Interviewer: The target is a DUF1805 domain-containing protein, and the binder is an antibody Fv.

Target sequence: MTETEVHLKGGIGRGIVIPAGPVNLVAVIAARGMVGCGAFDVDALQNFTYPAAKVKPASGPSIQTIDDLLAGTIKSANQAAAALGVREGQTGREALDLLSAN

Starting design: VH: QITLKESGPTLVKPTQTLTLTCTVSGFSVKDYVMNWIRQPPGKALEWLGVIFILGNTDYNAAFMSRLTITKDNSKNQVVLTMNNMDPVDTATYYCARADYKSPSLSFDYWGQGTLVTVSS VL: DIQMTQSPSSLSASVGDRVTITCKASQDISIHVAWYQQKPGKAPKLLIYDASNLQTGVPDRFSGSGYGTDFTFTISSLQPEDIATYFCQQSYSSSWTFGQGTKLEIK

Predicted structure:
Amino acid sequence: MTETEVHLKGGIGRGIVIPAGPVNLVAVIAARGMVGCGAFDVDALQNFTYPAAKVKPASGPSIQTIDDLLAGTIKSANQAAAALGVREGQTGREALDLLSAN
Amino acid sequence: QITLKESGPTLVKPTQTLTLTCTVSGFSVKDYVMNWIRQPPGKALEWLGVIFILGNTDYNAAFMSRLTITKDNSKNQVVLTMNNMDPVDTATYYCARADYKSPSLSFDYWGQGTLVTVSS
Amino acid sequence: DIQMTQSPSSLSASVGDRVTITCKASQDISIHVAWYQQKPGKAPKLLIYDASNLQTGVPDRFSGSGYGTDFTFTISSLQPEDIATYFCQQSYSSSWTFGQGTKLEIK
Repeated sequence: MTETEVHLKGGIGRGIVIPAGPVNLVAVIAARGMVGCGAFDVDALQNFTYPAAKVKPASGPSIQTIDDLLAGTIKSANQAAAALGVREGQTGREALDLLSAN
Repeated sequence: QITLKESGPTLVKPTQTLTLTCTVSGFSVKDYVMNWIRQPPGKALEWLGVIFILGNTDYNAAFMSRLTITKDNSKNQVVLTMNNMDPVDTATYYCARADYKSPSLSFDYWGQGTLVTVSS
Repeated sequence: DIQMTQSPSSLSASVGDRVTITCKASQDISIHVAWYQQKPGKAPKLLIYDASNLQTGVPDRFSGSGYGTDFTFTISSLQPEDIATYFCQQSYSSSWTFGQGTKLEIK
């Protein structure tokens, strides 16, 4: 597992990569919520009113790195994230910038 | 009981600035996404803009040079300002709350609307 | 902008009839469609959200379906109080747009 700083418009997010066999679990945690790869259950996180969204790859078959996630396209967002302006079609970076506001 | 009420002038002259205030009760504007929509007489609804929970905004590109949406959480109010009014802007103006239980942010509660006429 | 095209633009039906209105999006919008009822002189009322979910307090004779670009709104048994204009709305991307409306009248 690796953890790195991600510089966002509203502050520093926490980038996390967990190797899981042939894939990585990739996410960035910002001040108000998170963006993850396709493995994350954003609807389950809505049960806690935690803003969450997931990306599909901009290029290639999967999200493997933090850079892949930041360049990815938001595939879905839960209601808490949508209330902060996160929507399908944004980049992962654009969504995380919205989630980084205090 | 959830209510939204639009208030402001009902008649403005061409080139003037329109300011409308949406006052809500039964919920706090700090917790919900708020929108302005208008409807010209006999025509379709036009979405004007949104103010999200933290005060960031997005506007319909056709109007964005003339629109400002702000809110005051302590007064429970959302304010629409629209510059350089023209007779084609004659419409009923609505404020609406977005349903935060839906990712699509559907408009679950609307104000009664206020007709704004733009004429000399 | 994503265009929403409703069909038909108007229709007349009898009490008890099944009424169907369609809405076509200019691109894939997944399930991000809502349906509103607007009676003359009144604000729109949300009936259906996310293509198929019935809003609280809305009678179950109203329903919706669809995914992608083609969406359907149905009244299973038309009632006299259902005289209104009906609108679809997309909320998939910024600059949310509405269909042009379907005016429903009773014969």

Where do they meet?

Designer: At a largely helical patch around target residues Q79 to E88. H: and L: mark the binder's heavy and light chains, target residues have no prefix, and numbering is sequential along each chain. All structures and binding effects here are computed, and confirming them would take experiments.

In CDR-H2, H:F52, H:I53 and H:L54 cover A83, L84, G85 and R32, while H:N56 hydrogen-bonds to the L84 backbone and H:D58 forms a salt bridge with R87. H:V33 rests on A83, CDR-H3 reaches T49, Q79 and A82, and CDR-L3 meets R87.

Interviewer: What happens with L:H32→K/L:W96→Q?

Designer: The calculation disfavors it. L:H32 in CDR-L1 grazes E88 and L:W96 in CDR-L3 lies against R87, but neither replacement keeps a steady contact. CDR-H3 gains backbone hydrogen bonds and packing with Q79, which may not make up for losing a ring beside the arginine.

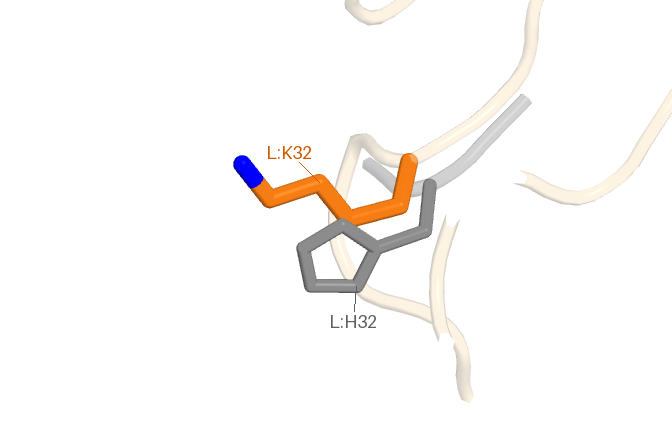
L:H32→K with the old binder laid onto the new pose, the old side chain gray and the new orange; target residues, blue in close-ups, are too distant to appear. These views use one predicted model apiece and draw its polar contacts as dashes; a bond that most other predictions lack is treated as absent in the text.

Interviewer: And H:L105→W/L:S93→Q?

Designer: It is predicted to be strongly deleterious. Originally H:L105 in CDR-H3 sits against A82 and L:S93 brushes R87. Tryptophan may be too bulky beside the helix, but the mutant has no reliable pose to check that against.

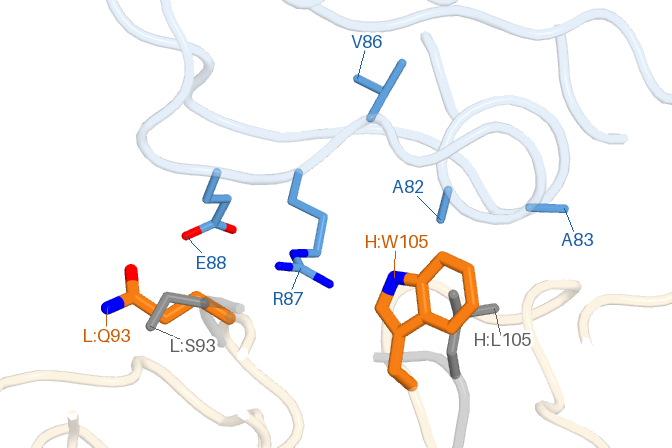
H:L105→W/L:S93→Q laid onto the earlier pose, near A82, A83, R87 and E88.

Interviewer: How about H:I53→N/L:H32→R?

Designer: The calculation strongly disfavors it, and the binding arrangement becomes uncertain. H:I53 lies against A83 and L84, a nonpolar surface that probably suits asparagine poorly. The arginine replacing the histidine near E88 could also contribute.

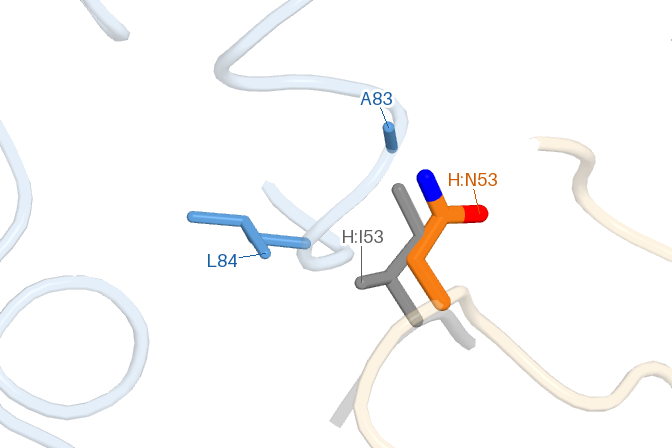
H:I53→N beside A83 and L84.

Interviewer: What does H:F52→Q/L:W96→Y do?

Designer: It is predicted to be highly deleterious, with no trustworthy pose. The pair removes the phenyl ring covering L84 and G85 and shrinks the ring beside R87. Since tyrosine is still aromatic, I suspect the glutamine more, though the effects aren't separated.

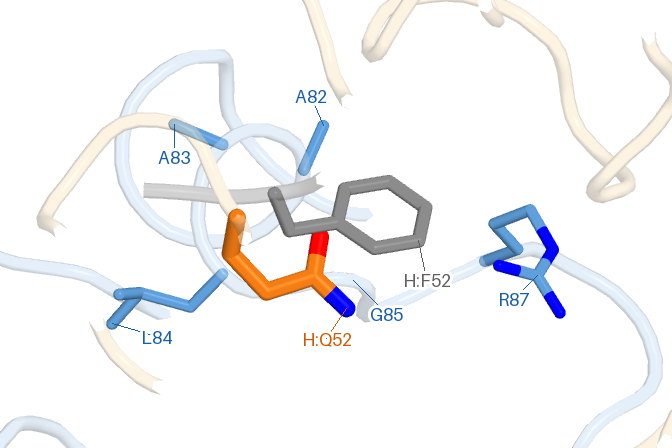
H:F52→Q with L84, G85 and neighboring target residues.

Interviewer: And H:F52→E/L:S94→E?

Designer: This is strongly disfavored by the calculation. L:S94 hydrogen-bonds to R87, so glutamate there could in principle form a salt bridge, but no dependable complex emerges. Replacing the ring over L84 and G85 with a charge is plausibly costly.

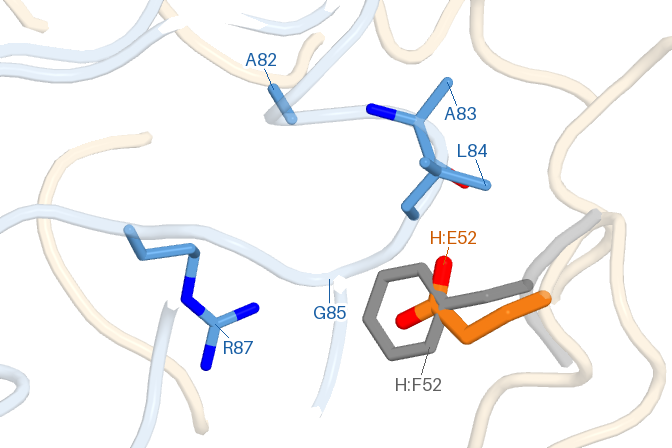
H:F52→E laid onto the earlier pose, near A83, L84, G85 and R87.

Interviewer: What about H:I53→L/H:D58→E?

Designer: The calculation favors it, and it replaces the starting design as the running best. H:L53 keeps the backbone-to-backbone hydrogen bond with A83 and the packing against A83 and L84, while H:E58 keeps the R87 salt bridge. Different branching or a longer acidic arm may fit better, but the unchanged contacts don't explain the gain.

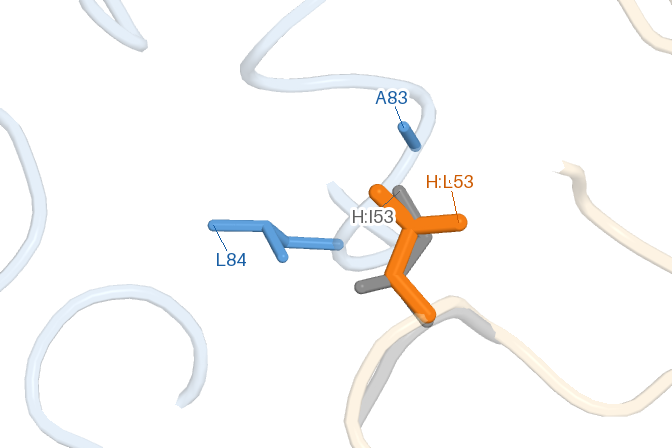
H:I53→L beside A83 and L84.

Interviewer: On that background, how does H:L54→Y/H:Y100→F fare?

Designer: It is predicted to be deleterious. H:Y54 touches R32 and L84 as the leucine does. In CDR-H3, H:F100 keeps the backbone hydrogen bond to Q79 that tyrosine makes in the running best, and adds packing against A83. These contacts give no clear reason for the decline.

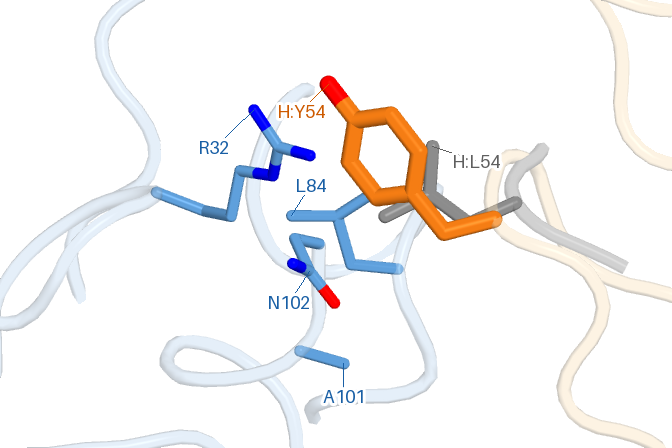
H:L54→Y among R32, L84, A101 and N102.

Interviewer: And H:P103→G/L:Y92→F?

Designer: That pair is predicted to be roughly neutral, so the running best stays. In CDR-H3, H:P103 skims A77, N78, Q79 and A82, while glycine skims only Q79. In CDR-L3, L:Y92's packing against E88 fades to a slight touch with phenylalanine, and L:W96 stops resting on R87. Those contacts seem to matter little here, unless the mutations offset each other.

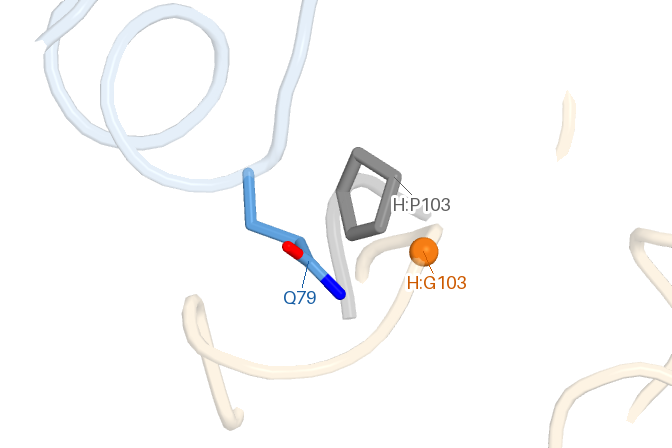
H:P103→G near Q79, with the old binder laid onto the new pose.

Interviewer: What comes of H:F52→R/H:E58→Q?

Designer: The calculation strongly disfavors it and cannot place the binder reliably. A positive charge replaces the ring over A83, L84 and G85, and a neutral amide replaces the salt-bridge partner of R87. Either could hurt, and the new arginine might also repel R87.

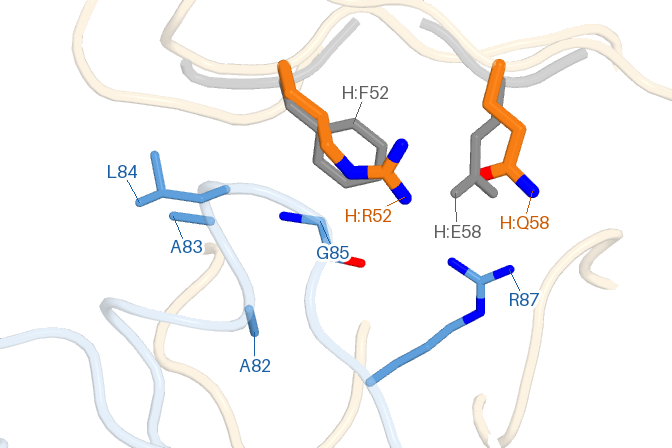
H:F52→R/H:E58→Q laid onto the earlier pose, near A83, L84, G85 and R87.

Interviewer: How about H:L53→T/H:S102→Q?

Designer: It is predicted to be strongly deleterious. H:T53 keeps the backbone bond and packing with A83 and adds a hydrogen bond to that residue's backbone, but loses L84. In CDR-H3, H:Q102 grazes A82 where serine grazes Q79. One reading is that an extra hydrogen bond cannot replace hydrophobic coverage of L84, though the glutamine may share the blame.

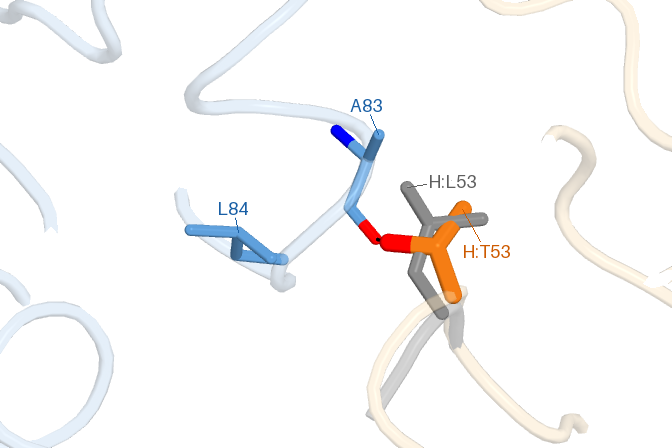
H:L53→T beside A83 and L84.

Interviewer: And H:D99→L/L:W96→F?

Designer: It is strongly favored by the calculation, and both mutations join the running best. L:F96 lies against R87 as tryptophan does, and neither aspartate nor leucine at H:99 in CDR-H3 steadily touches the target. The contacts leave the gain unexplained. Leucine might stabilize the loop from within, or the smaller ring might fit better.

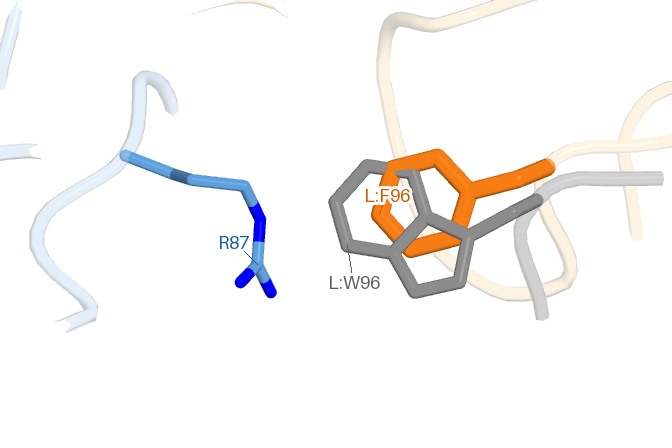
L:W96→F beside R87.

Interviewer: From there, what does H:Y100→K/H:F107→L do?

Designer: It is predicted to be beneficial and becomes the running best. H:Y100 by now only brushes Q46 and Q79, whereas the long, flexible lysine settles against Q79. Neither residue at H:107 has a steady target contact. Elsewhere, H:L53 gains packing with L84, H:P103 with N78 and H:L105 with A82, suggesting that the two CDR-H3 mutations together seat the binder more closely.

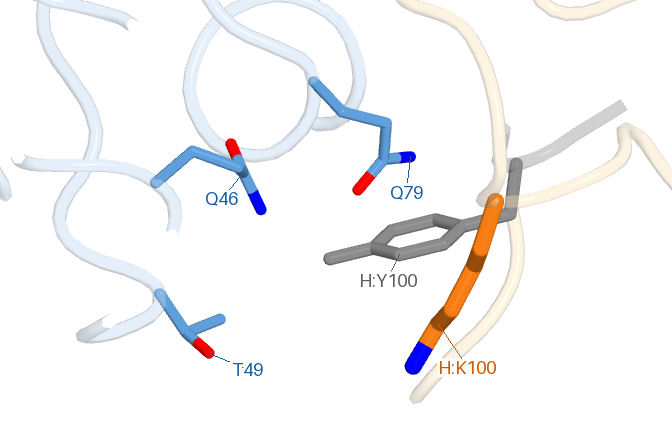
H:Y100→K with Q46, T49 and Q79.

Interviewer: What about H:F52→W/H:P103→Y?

Designer: The calculation strongly disfavors it. H:W52 still covers L84 and G85 but loses A83. H:Y103 keeps proline's contacts with N78 and Q79 and adds a hydrogen bond to D43. Meanwhile H:N56 loses its bond to the L84 backbone, and H:L105 its packing with A82. The larger rings may be pushing their neighbors out of position.

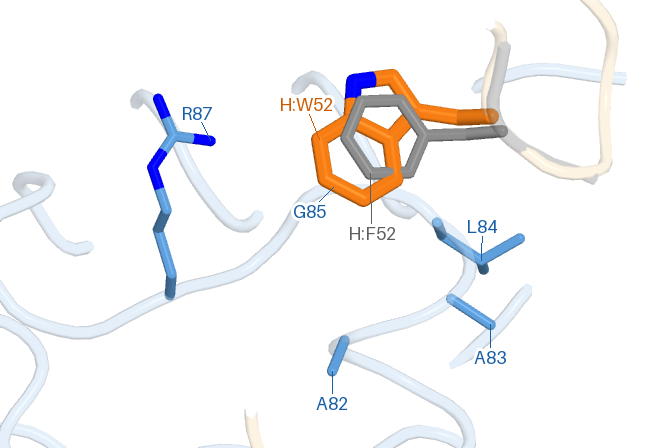
H:F52→W with A82, A83, L84, G85 and R87.

Interviewer: And H:L54→Y/H:P103→S?

Designer: This mutant is predicted to be deleterious. Tyrosine retains leucine's contacts with R32 and L84, while serine trades proline's packing against N78 and Q79 for glancing contacts with those residues, A77 and A82. Looser packing may matter, although glycine at H:103 is tolerated in an earlier pair. Both mutants carrying H:Y54 are disfavored, but neither isolates it.

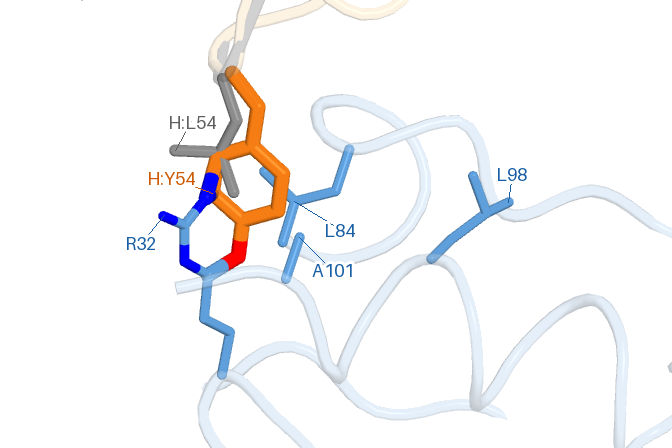
H:L54→Y among R32, L84, L98 and A101.

Interviewer: How does H:V33→Y/H:S102→G fare?

Designer: It is strongly disfavored by the calculation, and no convincing pose remains. H:V33 in CDR-H1 sits directly against A83, where tyrosine may not have room. H:S102 only grazes Q79, but glycine could make its loop more mobile.

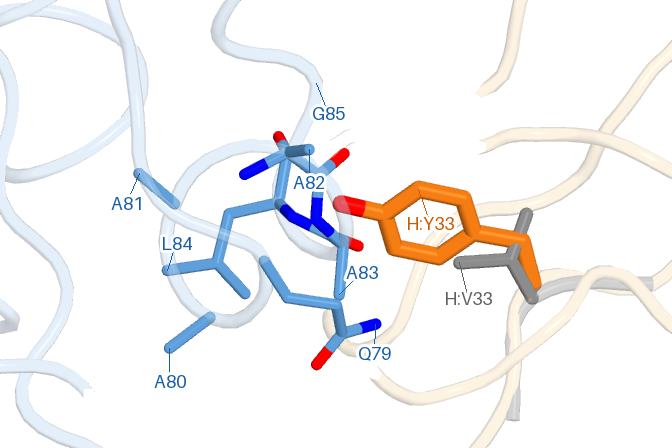
H:V33→Y laid onto the earlier pose, beside target residues Q79 through G85.

Interviewer: Which design is best overall?

Designer: The one carrying H:I53→L/H:D58→E/H:D99→L/H:Y100→K/H:F107→L/L:W96→F. The calculation strongly favors it over the start and models its interface with confidence.

Final design: VH: QITLKESGPTLVKPTQTLTLTCTVSGFSVKDYVMNWIRQPPGKALEWLGVIFLLGNTEYNAAFMSRLTITKDNSKNQVVLTMNNMDPVDTATYYCARALKKSPSLSLDYWGQGTLVTVSS VL: DIQMTQSPSSLSASVGDRVTITCKASQDISIHVAWYQQKPGKAPKLLIYDASNLQTGVPDRFSGSGYGTDFTFTISSLQPEDIATYFCQQSYSSSFTFGQGTKLEIK

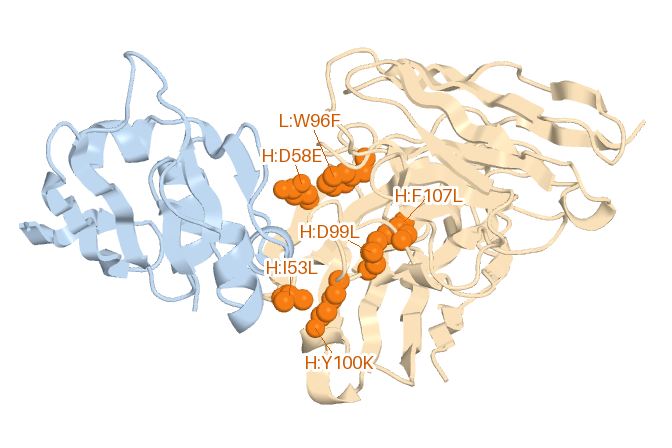
The final complex, with the target pale blue, the binder pale orange and side chains that differ from the start as orange spheres.

Interviewer: What does this target want from a binder?

Designer: The predictions favor a close-fitting hydrophobic cover over A82 to G85: compact valine at H:33, phenylalanine at H:52, and leucines at H:53, H:54 and H:105. Hydrogen bonds from the H:53 backbone and H:N56 tie that cover to the target's backbone.

Around it, they favor an acidic side chain at H:58 for R87, lysine at H:100 against Q79, and proline at H:103 against N78 and Q79. L:H32 hydrogen-bonds to E88 and L:Y92 rests against it. The favored design also has phenylalanine at L:96 and leucines at H:99 and H:107. Those leucines make no steady target contact, so positions behind the interface deserve attention too.

The predictions argue against polar or charged residues at H:52 and H:53, and against bulkier aromatics at H:33, H:52, H:54 and H:105. Mutants that gain hydrogen bonds while losing central packing are also disfavored. Because every mutant changes two residues, each single-position preference remains an inference.